# Designing a Nanobody Against a DUF1840 Domain-Containing Protein

The target is a DUF1840 domain-containing protein from Gammaproteobacteria, and the binder is a nanobody. Residues are numbered sequentially along each chain as shown.

Target sequence: MVTFKTNSHRNIDMFTGDAHAMLKLMGLSTTVPSALRAEDVPAALERLQQAIENIQTPPQTMEPDEAEEEGDEADKPIALKTRAEPLIGLLATAARANEHVIWE

Starting nanobody: QVQLVESGGGLVQPGGSLRLSCAASGFTISNLNVNWYRQVPGQGLEWVTSIRPNGEVKYADSVKGRFTVSRDNPKSTVSLQMNSLKPEDTGVYYCMAWGDSENTEFHWGQGTQVTVSS

This is the structural model for those sequences.
Amino acid sequence: MVTFKTNSHRNIDMFTGDAHAMLKLMGLSTTVPSALRAEDVPAALERLQQAIENIQTPPQTMEPDEAEEEGDEADKPIALKTRAEPLIGLLATAARANEHVIWE
Amino acid sequence: QVQLVESGGGLVQPGGSLRLSCAASGFTISNLNVNWYRQVPGQGLEWVTSIRPNGEVKYADSVKGRFTVSRDNPKSTVSLQMNSLKPEDTGVYYCMAWGDSENTEFHWGQGTQVTVSS
């Protein structure tokens, strides 16, 4: 379990696998614990949002390659967006408030 | 005014030592956890060490055996002794104080630069 925290938002708890996936999508290390400076939060948020949007775009091919490779429900693109929404809310709040974010 | 201030950074050769200090002004840190982080350009902050109010300490694997964190509650300070420094220890070091309560507020310092280079 990884917990994301900032001053102006409630804590967001995630399973470690989900947290690592979100960190990778933001272009960050999966090392836990870690932190993100207030000035870096907007760029990390943008990277996460862009990555989620790209995953939701259906593949252009007729073959369901990504769906087969991601075979379980936890890795489906729709499930990933739903799991990301609480963290997106925390990051958006921190960006607006110019606050650091930590996770442990 | 409430503030947390780091000091003791500087330029040192590989194998050298530095002692960082984190001083609280306008509040006490005796019942707060204190974390040290460091930043390498282009990345998020890397956790270095934590010290709890009860004196329990934890270290990142990369610094174990070389760094020692301690607290001096009467002076509202926490110190980070850094020995056997390596170039990869270079970065801006931040201290952060926080409590275990649901309503904790995070107090961040402004950072002190540590540069390990020949």

Every structure and every binding effect described here comes from computation; none has been measured in a laboratory.

## Step 1: N54S, E56T, W98E

The interaction made by the N54S, E56T and W98E variant is predicted to keep the strength of the starting design, which stays the template. N54 and E56, in CDR2, have no steady contact with the target before or after. W98, in CDR3, only grazes the target's K5 and E104. Its replacement, E98, places a negative charge near the negative E104. That looks unfavorable, but W98 probably had little contact to lose.

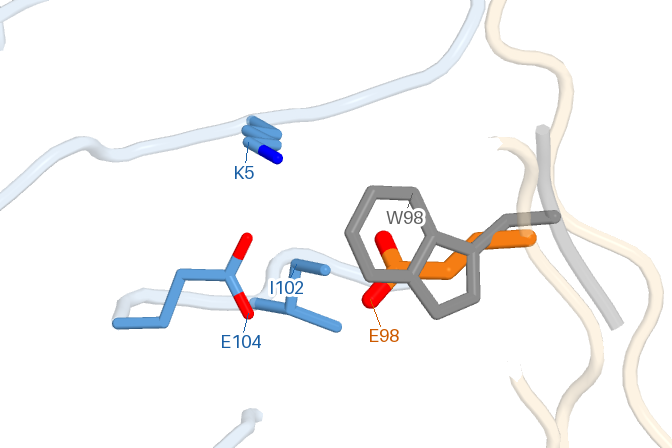
Close-up of W98E, with the old side chain in gray, the new one in orange and the target's K5, I102 and E104 in blue. Here and below, any dashes link polar atoms that lie close in one sampled model; a bond that most other predictions lack is treated as absent in the text.

## Step 2: W98A, E105N, F106P

With W98A, E105N and F106P introduced, the predicted affinity of the binder for the target falls, and the template is kept. All three residues sit in CDR3. In the template, F106 packs against the target's K5, T6, N7 and I102, and its backbone hydrogen-bonds to N7, while W98 and E105 make only light contact. The model can't place this variant reliably, so its new contacts can't be read. Losing the large aromatic ring of F106 may contribute, though the three substitutions aren't separated.

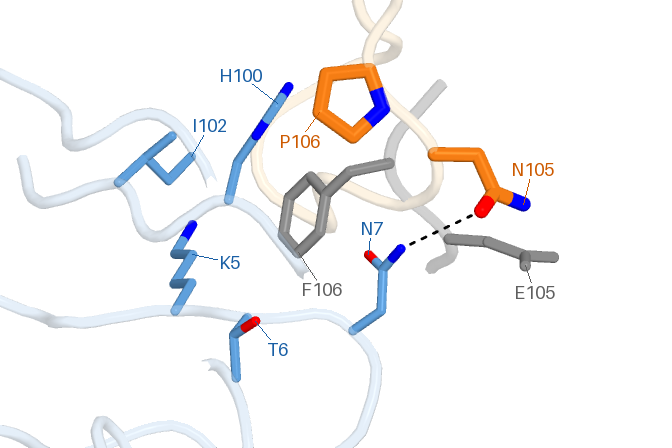
Close-up of F106P and E105N near the target's K5, T6, N7, H100 and I102.

## Step 3: E105G

E105G likely makes the binder neither tighter nor looser than the template, which carries on unchanged. In CDR3, E105 lightly touches the target's N7, and G105 does the same. Removing the whole side chain, charge included, costs nothing noticeable in the prediction, which suggests that the glutamate was contributing little.

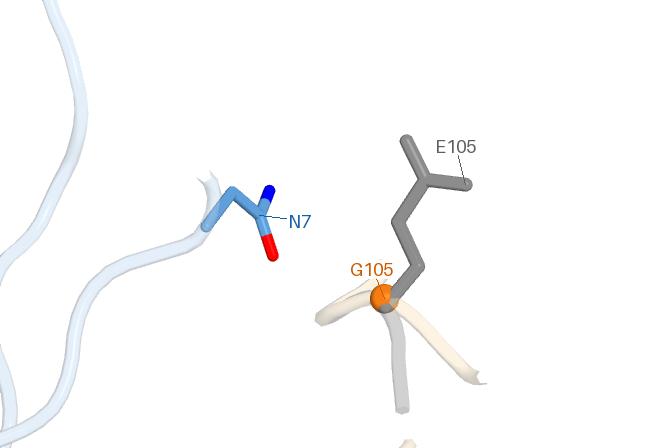
Close-up of E105G beside the target's N7.

## Step 4: W98P, E105N, F106H

The W98P, E105N and F106H variant shows strongly reduced predicted binding to the target, so the template stays. These are the same three CDR3 positions as in step 2, and again the variant has no dependable placement. Histidine is aromatic but smaller and more polar than phenylalanine, so it may suit the partly greasy surroundings of F106 less well. The combination leaves open how much each substitution matters.

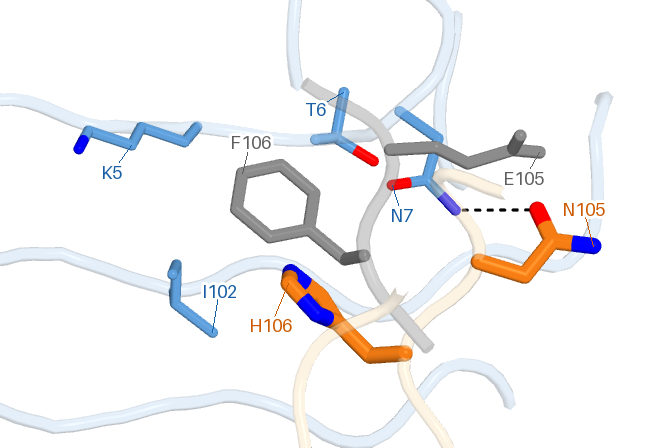
Close-up of F106H and E105N near the target's K5, T6, N7 and I102.

## Step 5: P53S, W98R, E105P

Per the model, binding after P53S, W98R and E105P moves far upward relative to the template, and this variant becomes the new template. S53, in CDR2, has no steady contact, just like P53 before it. In CDR3, R98 forms a salt bridge with the target's E104, where W98 made only faint contact, although it also sits near the like-charged K5. P105 still touches N7 lightly. Elsewhere, the binder's E102 gains a hydrogen bond to N11, while Q39 stops packing on R37. Opposite charges at R98 and E104 are a plausible source of the gain, but the substitutions arrived together.

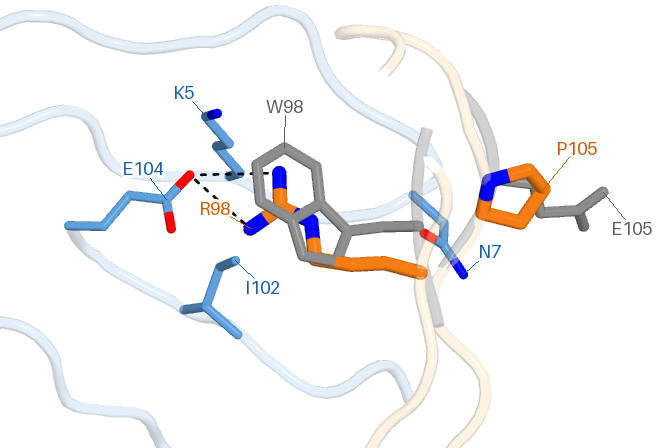
Close-up of W98R and E105P with the target's K5, N7, I102 and E104.

## Step 6: R98V, E102D, F106Y

The interaction made by the R98V, E102D and F106Y variant is predicted to lose much of its strength against the template, which is retained. All three positions are in CDR3. V98 can't form the salt bridge to the target's E104, D102 lacks E102's hydrogen bond to N11, and Y106 packs only on N7, where F106 also reached K5, T6 and I102. With several contacts lost at once, no single substitution can be blamed.

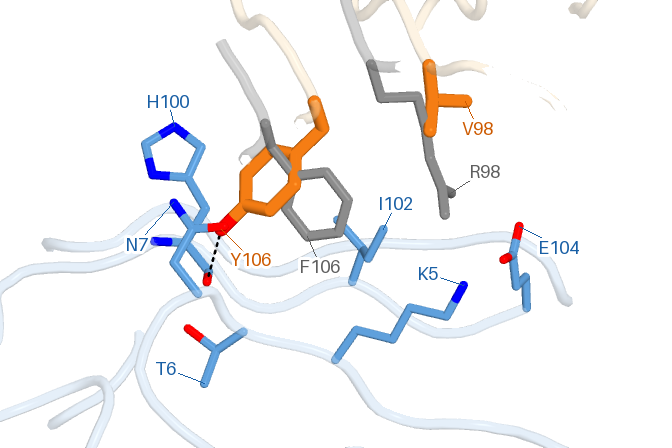
Close-up of F106Y and R98V with the target's K5, T6, N7, H100, I102 and E104.

## Step 7: M96F, R98D, F106T

With M96F, R98D and F106T introduced, the predicted affinity falls sharply, and the template doesn't change. In this CDR3, M96 packs on the target's I102, R98 pairs with E104, and F106 covers K5, T6, N7 and I102. The variant's own placement is too uncertain to interpret. R98D does reverse the charge facing E104, which would be expected to repel, and threonine is much smaller than phenylalanine.

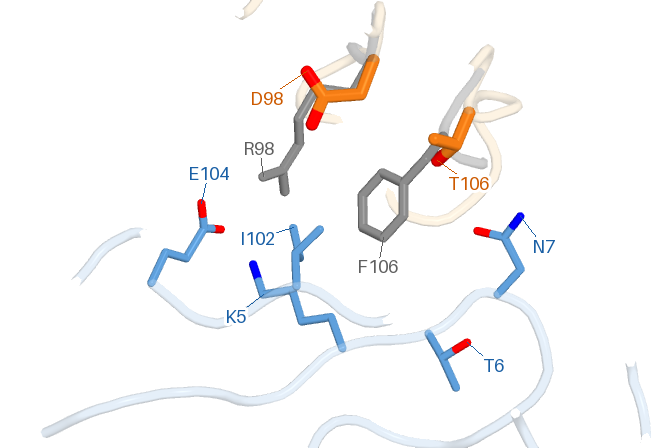
F106T and R98D laid onto the earlier design's pose, with the target's K5, T6, N7, I102 and E104.

## Step 8: F106G

F106G likely makes the binder looser than the template, which remains in place. This substitution stands alone, so the effect belongs to position 106 in CDR3. F106 packs on the target's K5, T6, N7 and I102 and hydrogen-bonds to N7 through its backbone; G106 keeps no steady contact. A new hydrogen bond from the binder's Q39 to D40 doesn't make up the difference. Glycine simply has no side chain to fill the space.

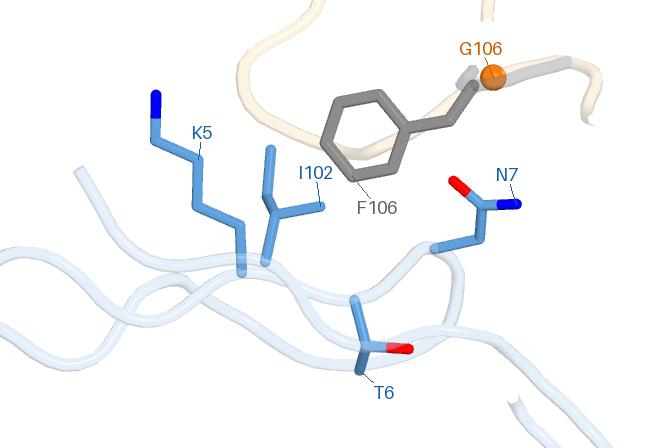
Close-up of F106G near the target's K5, T6, N7 and I102.

## Step 9: S101G, T104S, P105V

The S101G, T104S and P105V variant shows improved predicted binding to the target and becomes the new template. All three lie in CDR3. Position 101 has no steady contact before or after, S104 gains a light touch on the target's N7, and V105 keeps the light touch that P105 had. The binder's E102 even loses its hydrogen bond to N11. These contacts don't account for the improvement, and the substitutions weren't tested apart.

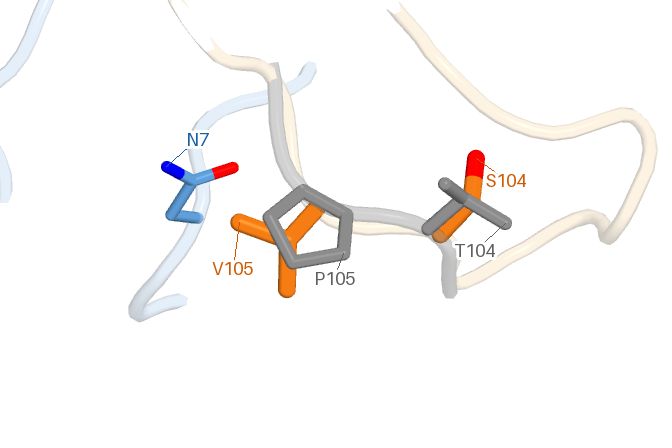
Close-up of P105V and T104S beside the target's N7.

## Step 10: R98K, E102T, N103S

Per the model, binding after R98K, E102T and N103S moves far downward relative to the template, which is kept. In CDR3, K98 preserves the salt bridge to the target's E104 and adds packing on I102. T102 gives up E102's light touch on N11, and position 103 has no steady contact either way. The binder's Q43 also loses a hydrogen bond to the backbone of S29. The lost contacts seem too modest to explain so large a drop.

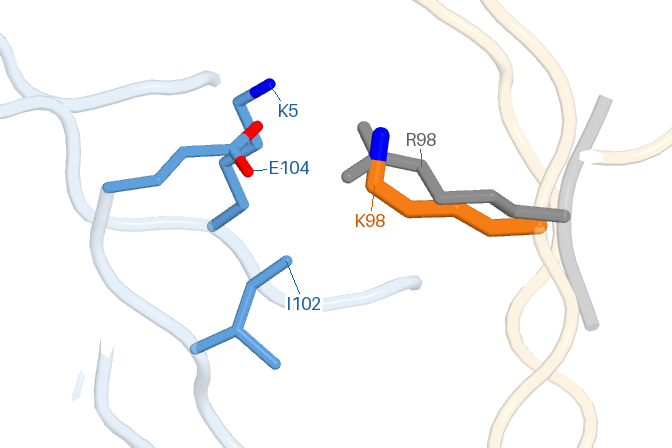
Close-up of R98K with the target's K5, I102 and E104.

## Step 11: R52K

The interaction made by the R52K variant is predicted to keep the strength of the template, which stays as it is. R52, in CDR2, has no steady contact with the target, and neither does K52. The substitution also conserves the positive charge. Q43's hydrogen bond to the backbone of the target's S29 disappears here too, without a noticeable penalty.

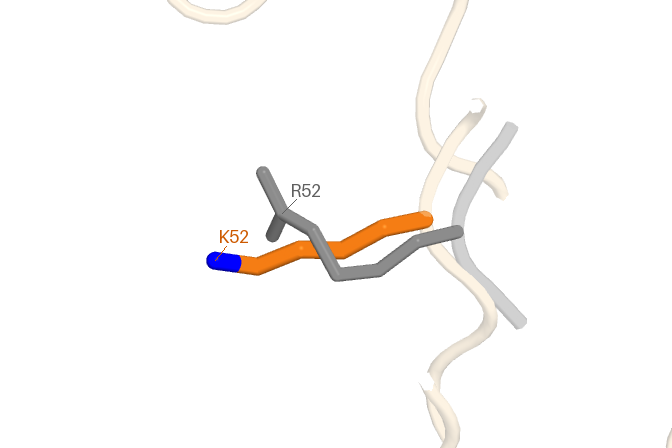
Close-up of R52K, with no target residue close enough to be drawn.

## Step 12: F106M

With F106M introduced, the predicted affinity of the binder for the target rises, and the variant becomes the new template. In CDR3, F106 packs on the target's K5, N7 and I102; M106 covers these and T6 as well, keeping the backbone hydrogen bond to N7. The binder's E102 gains a backbone hydrogen bond to N11, while W108 no longer packs on A35. Methionine's flexible, nonpolar side chain may fit this mixed patch better than a rigid ring.

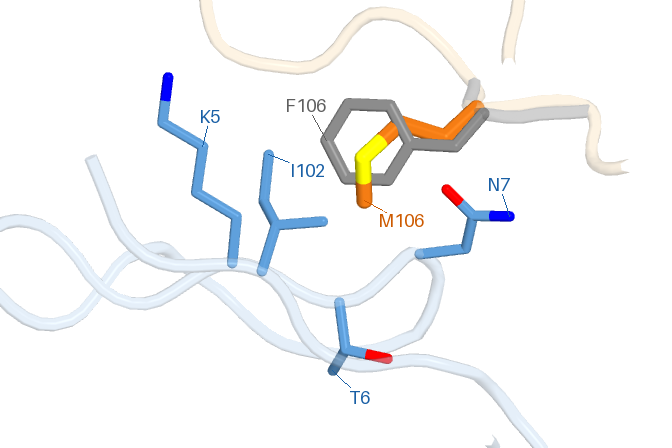
Close-up of F106M with the target's K5, T6, N7 and I102.

## Step 13: M96L, R98Y, V105I

M96L, R98Y and V105I together likely make the binder looser than the template, which is retained. In CDR3, L96 packs on the target's I102 more fully than M96 did, and I105 touches N7 as lightly as V105. Y98 hydrogen-bonds to and packs on E104, but has no positive charge for a salt bridge. E102 exchanges its backbone hydrogen bond to N11 for one from its side chain to N11's backbone. The lost charge pairing is a possible cause, not an isolated one.

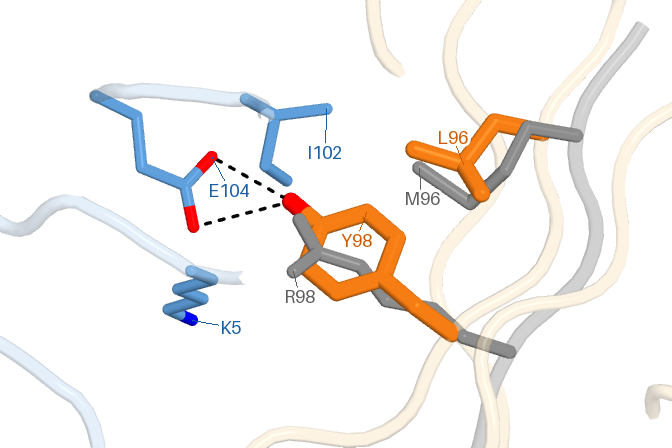
Close-up of R98Y and M96L with the target's K5, I102 and E104.

## Step 14: M96I, R98Y, M106I

The M96I, R98Y and M106I variant shows strongly reduced predicted binding, so the template stands. In CDR3, I96 brushes the target's I102 as M96 did. Y98 packs on I102 and E104 and hydrogen-bonds to E104, again without the salt bridge. I106 keeps its backbone bond to N7 but no longer packs on that residue. E102's backbone bond to N11 is lost, while W108 regains packing on A35. Isoleucine's branched, stiffer side chain may fit less well at 106, but the effects are entangled.

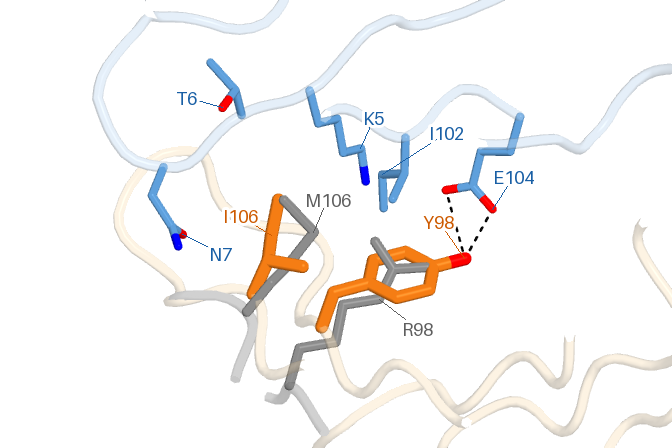
Close-up of M106I and R98Y with the target's K5, T6, N7, I102 and E104.

## Step 15: M96E, R98Y, S104R

Per the model, binding after M96E, R98Y and S104R moves far downward relative to the template, which is unchanged. In CDR3, M96 and S104 lightly touch the target's I102 and N7, and R98 pairs with E104. The variant lacks a trustworthy placement, so its contacts can't be compared. Putting a charged glutamate near the greasy I102, and removing the positive charge near E104, both look unfavorable.

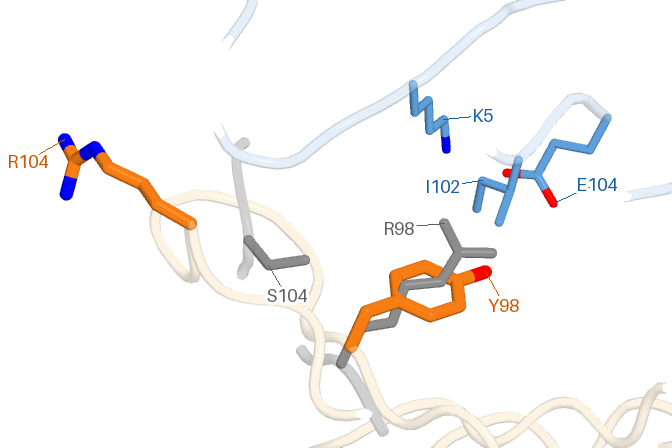
Close-up of R98Y and S104R with the target's K5, I102 and E104.

## Step 16: M106S

The interaction made by the M106S variant is predicted to lose much of its strength against the template, which is kept. This is a lone substitution in CDR3. S106 retains the backbone hydrogen bond to the target's N7, but all of M106's packing on K5, T6, N7 and I102 is gone. E102's backbone bond to N11 also disappears, while W108 packs on A35. Serine is probably too small and polar to replace methionine here.

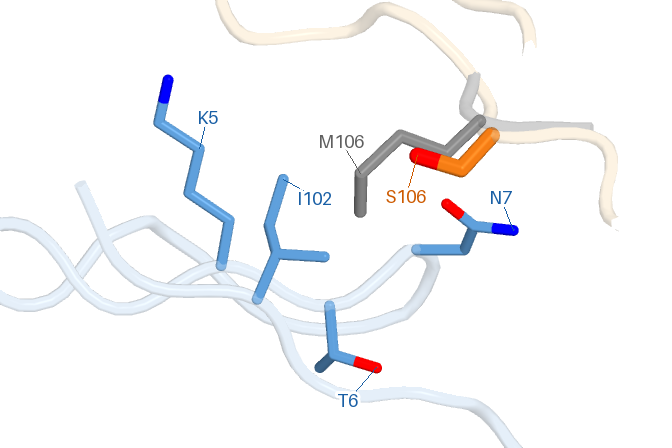
Close-up of M106S near the target's K5, T6, N7 and I102.

## Step 17: E102D

With E102D introduced, the predicted affinity holds steady, and the template remains the one from step 12. E102, in CDR3, hydrogen-bonds to the target's N11 through its backbone, and D102 does the same. Since the side chain isn't making that bond, and the negative charge is conserved, a small effect makes sense.

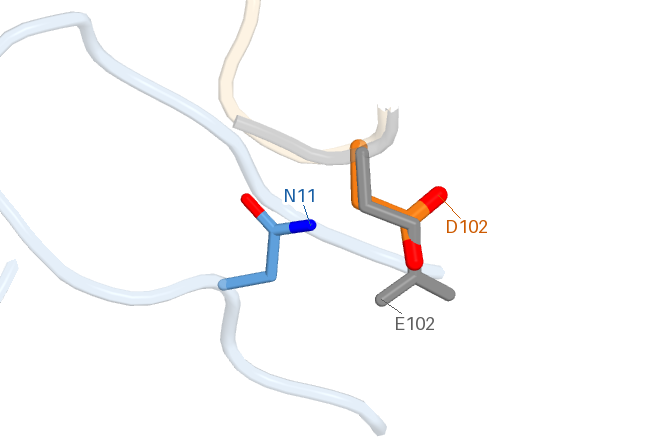
Close-up of E102D beside the target's N11.

## The final design

The best design is the step 12 variant, predicted to bind far better than the start. It carries P53S, W98R, S101G, T104S, E105V and F106M.

Final nanobody: QVQLVESGGGLVQPGGSLRLSCAASGFTISNLNVNWYRQVPGQGLEWVTSIRSNGEVKYADSVKGRFTVSRDNPKSTVSLQMNSLKPEDTGVYYCMARGDGENSVMHWGQGTQVTVSS

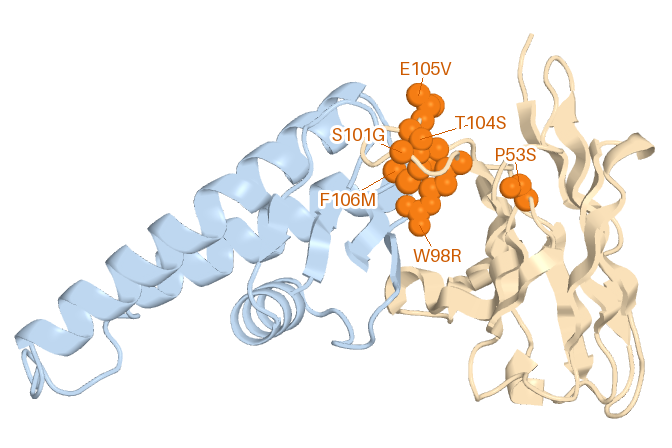
The whole final complex, with the target in pale blue, the binder in pale orange and the side chains that differ from the start as orange spheres.

## What this target wants from a binder

The predictions speak most clearly about position 106. They favor a sizeable, flexible, nonpolar side chain that packs across the target's K5, T6, N7 and I102. Methionine outdoes phenylalanine there, while glycine and serine, each tested alone, weaken binding. Serine does so even with the backbone bond to N7 intact. Proline, histidine, tyrosine, threonine and isoleucine appear only in losing combinations, so they are doubtful rather than excluded.

At position 98, the predictions favor arginine, which can pair with E104 despite the nearby K5. The evidence is indirect, because every change there came with others. Lysine kept the salt bridge in a variant that still did far worse, so the bridge alone doesn't guarantee strong binding.

Position 96 sits by I102, and a nonpolar residue makes sense there, but every replacement tried came in a losing combination; methionine is the cautious choice. Position 105 touches N7 only lightly and tolerates glycine. At 102, aspartate serves as well as glutamate, and at 52 lysine serves as well as arginine.

The framework matters too: Y37, L45, W47, Y94 and W108 hold much of the modelled interface, around S34, A35, R37, P33, H100 and I102 of the target. None of them was varied, so keeping them is prudent rather than proven.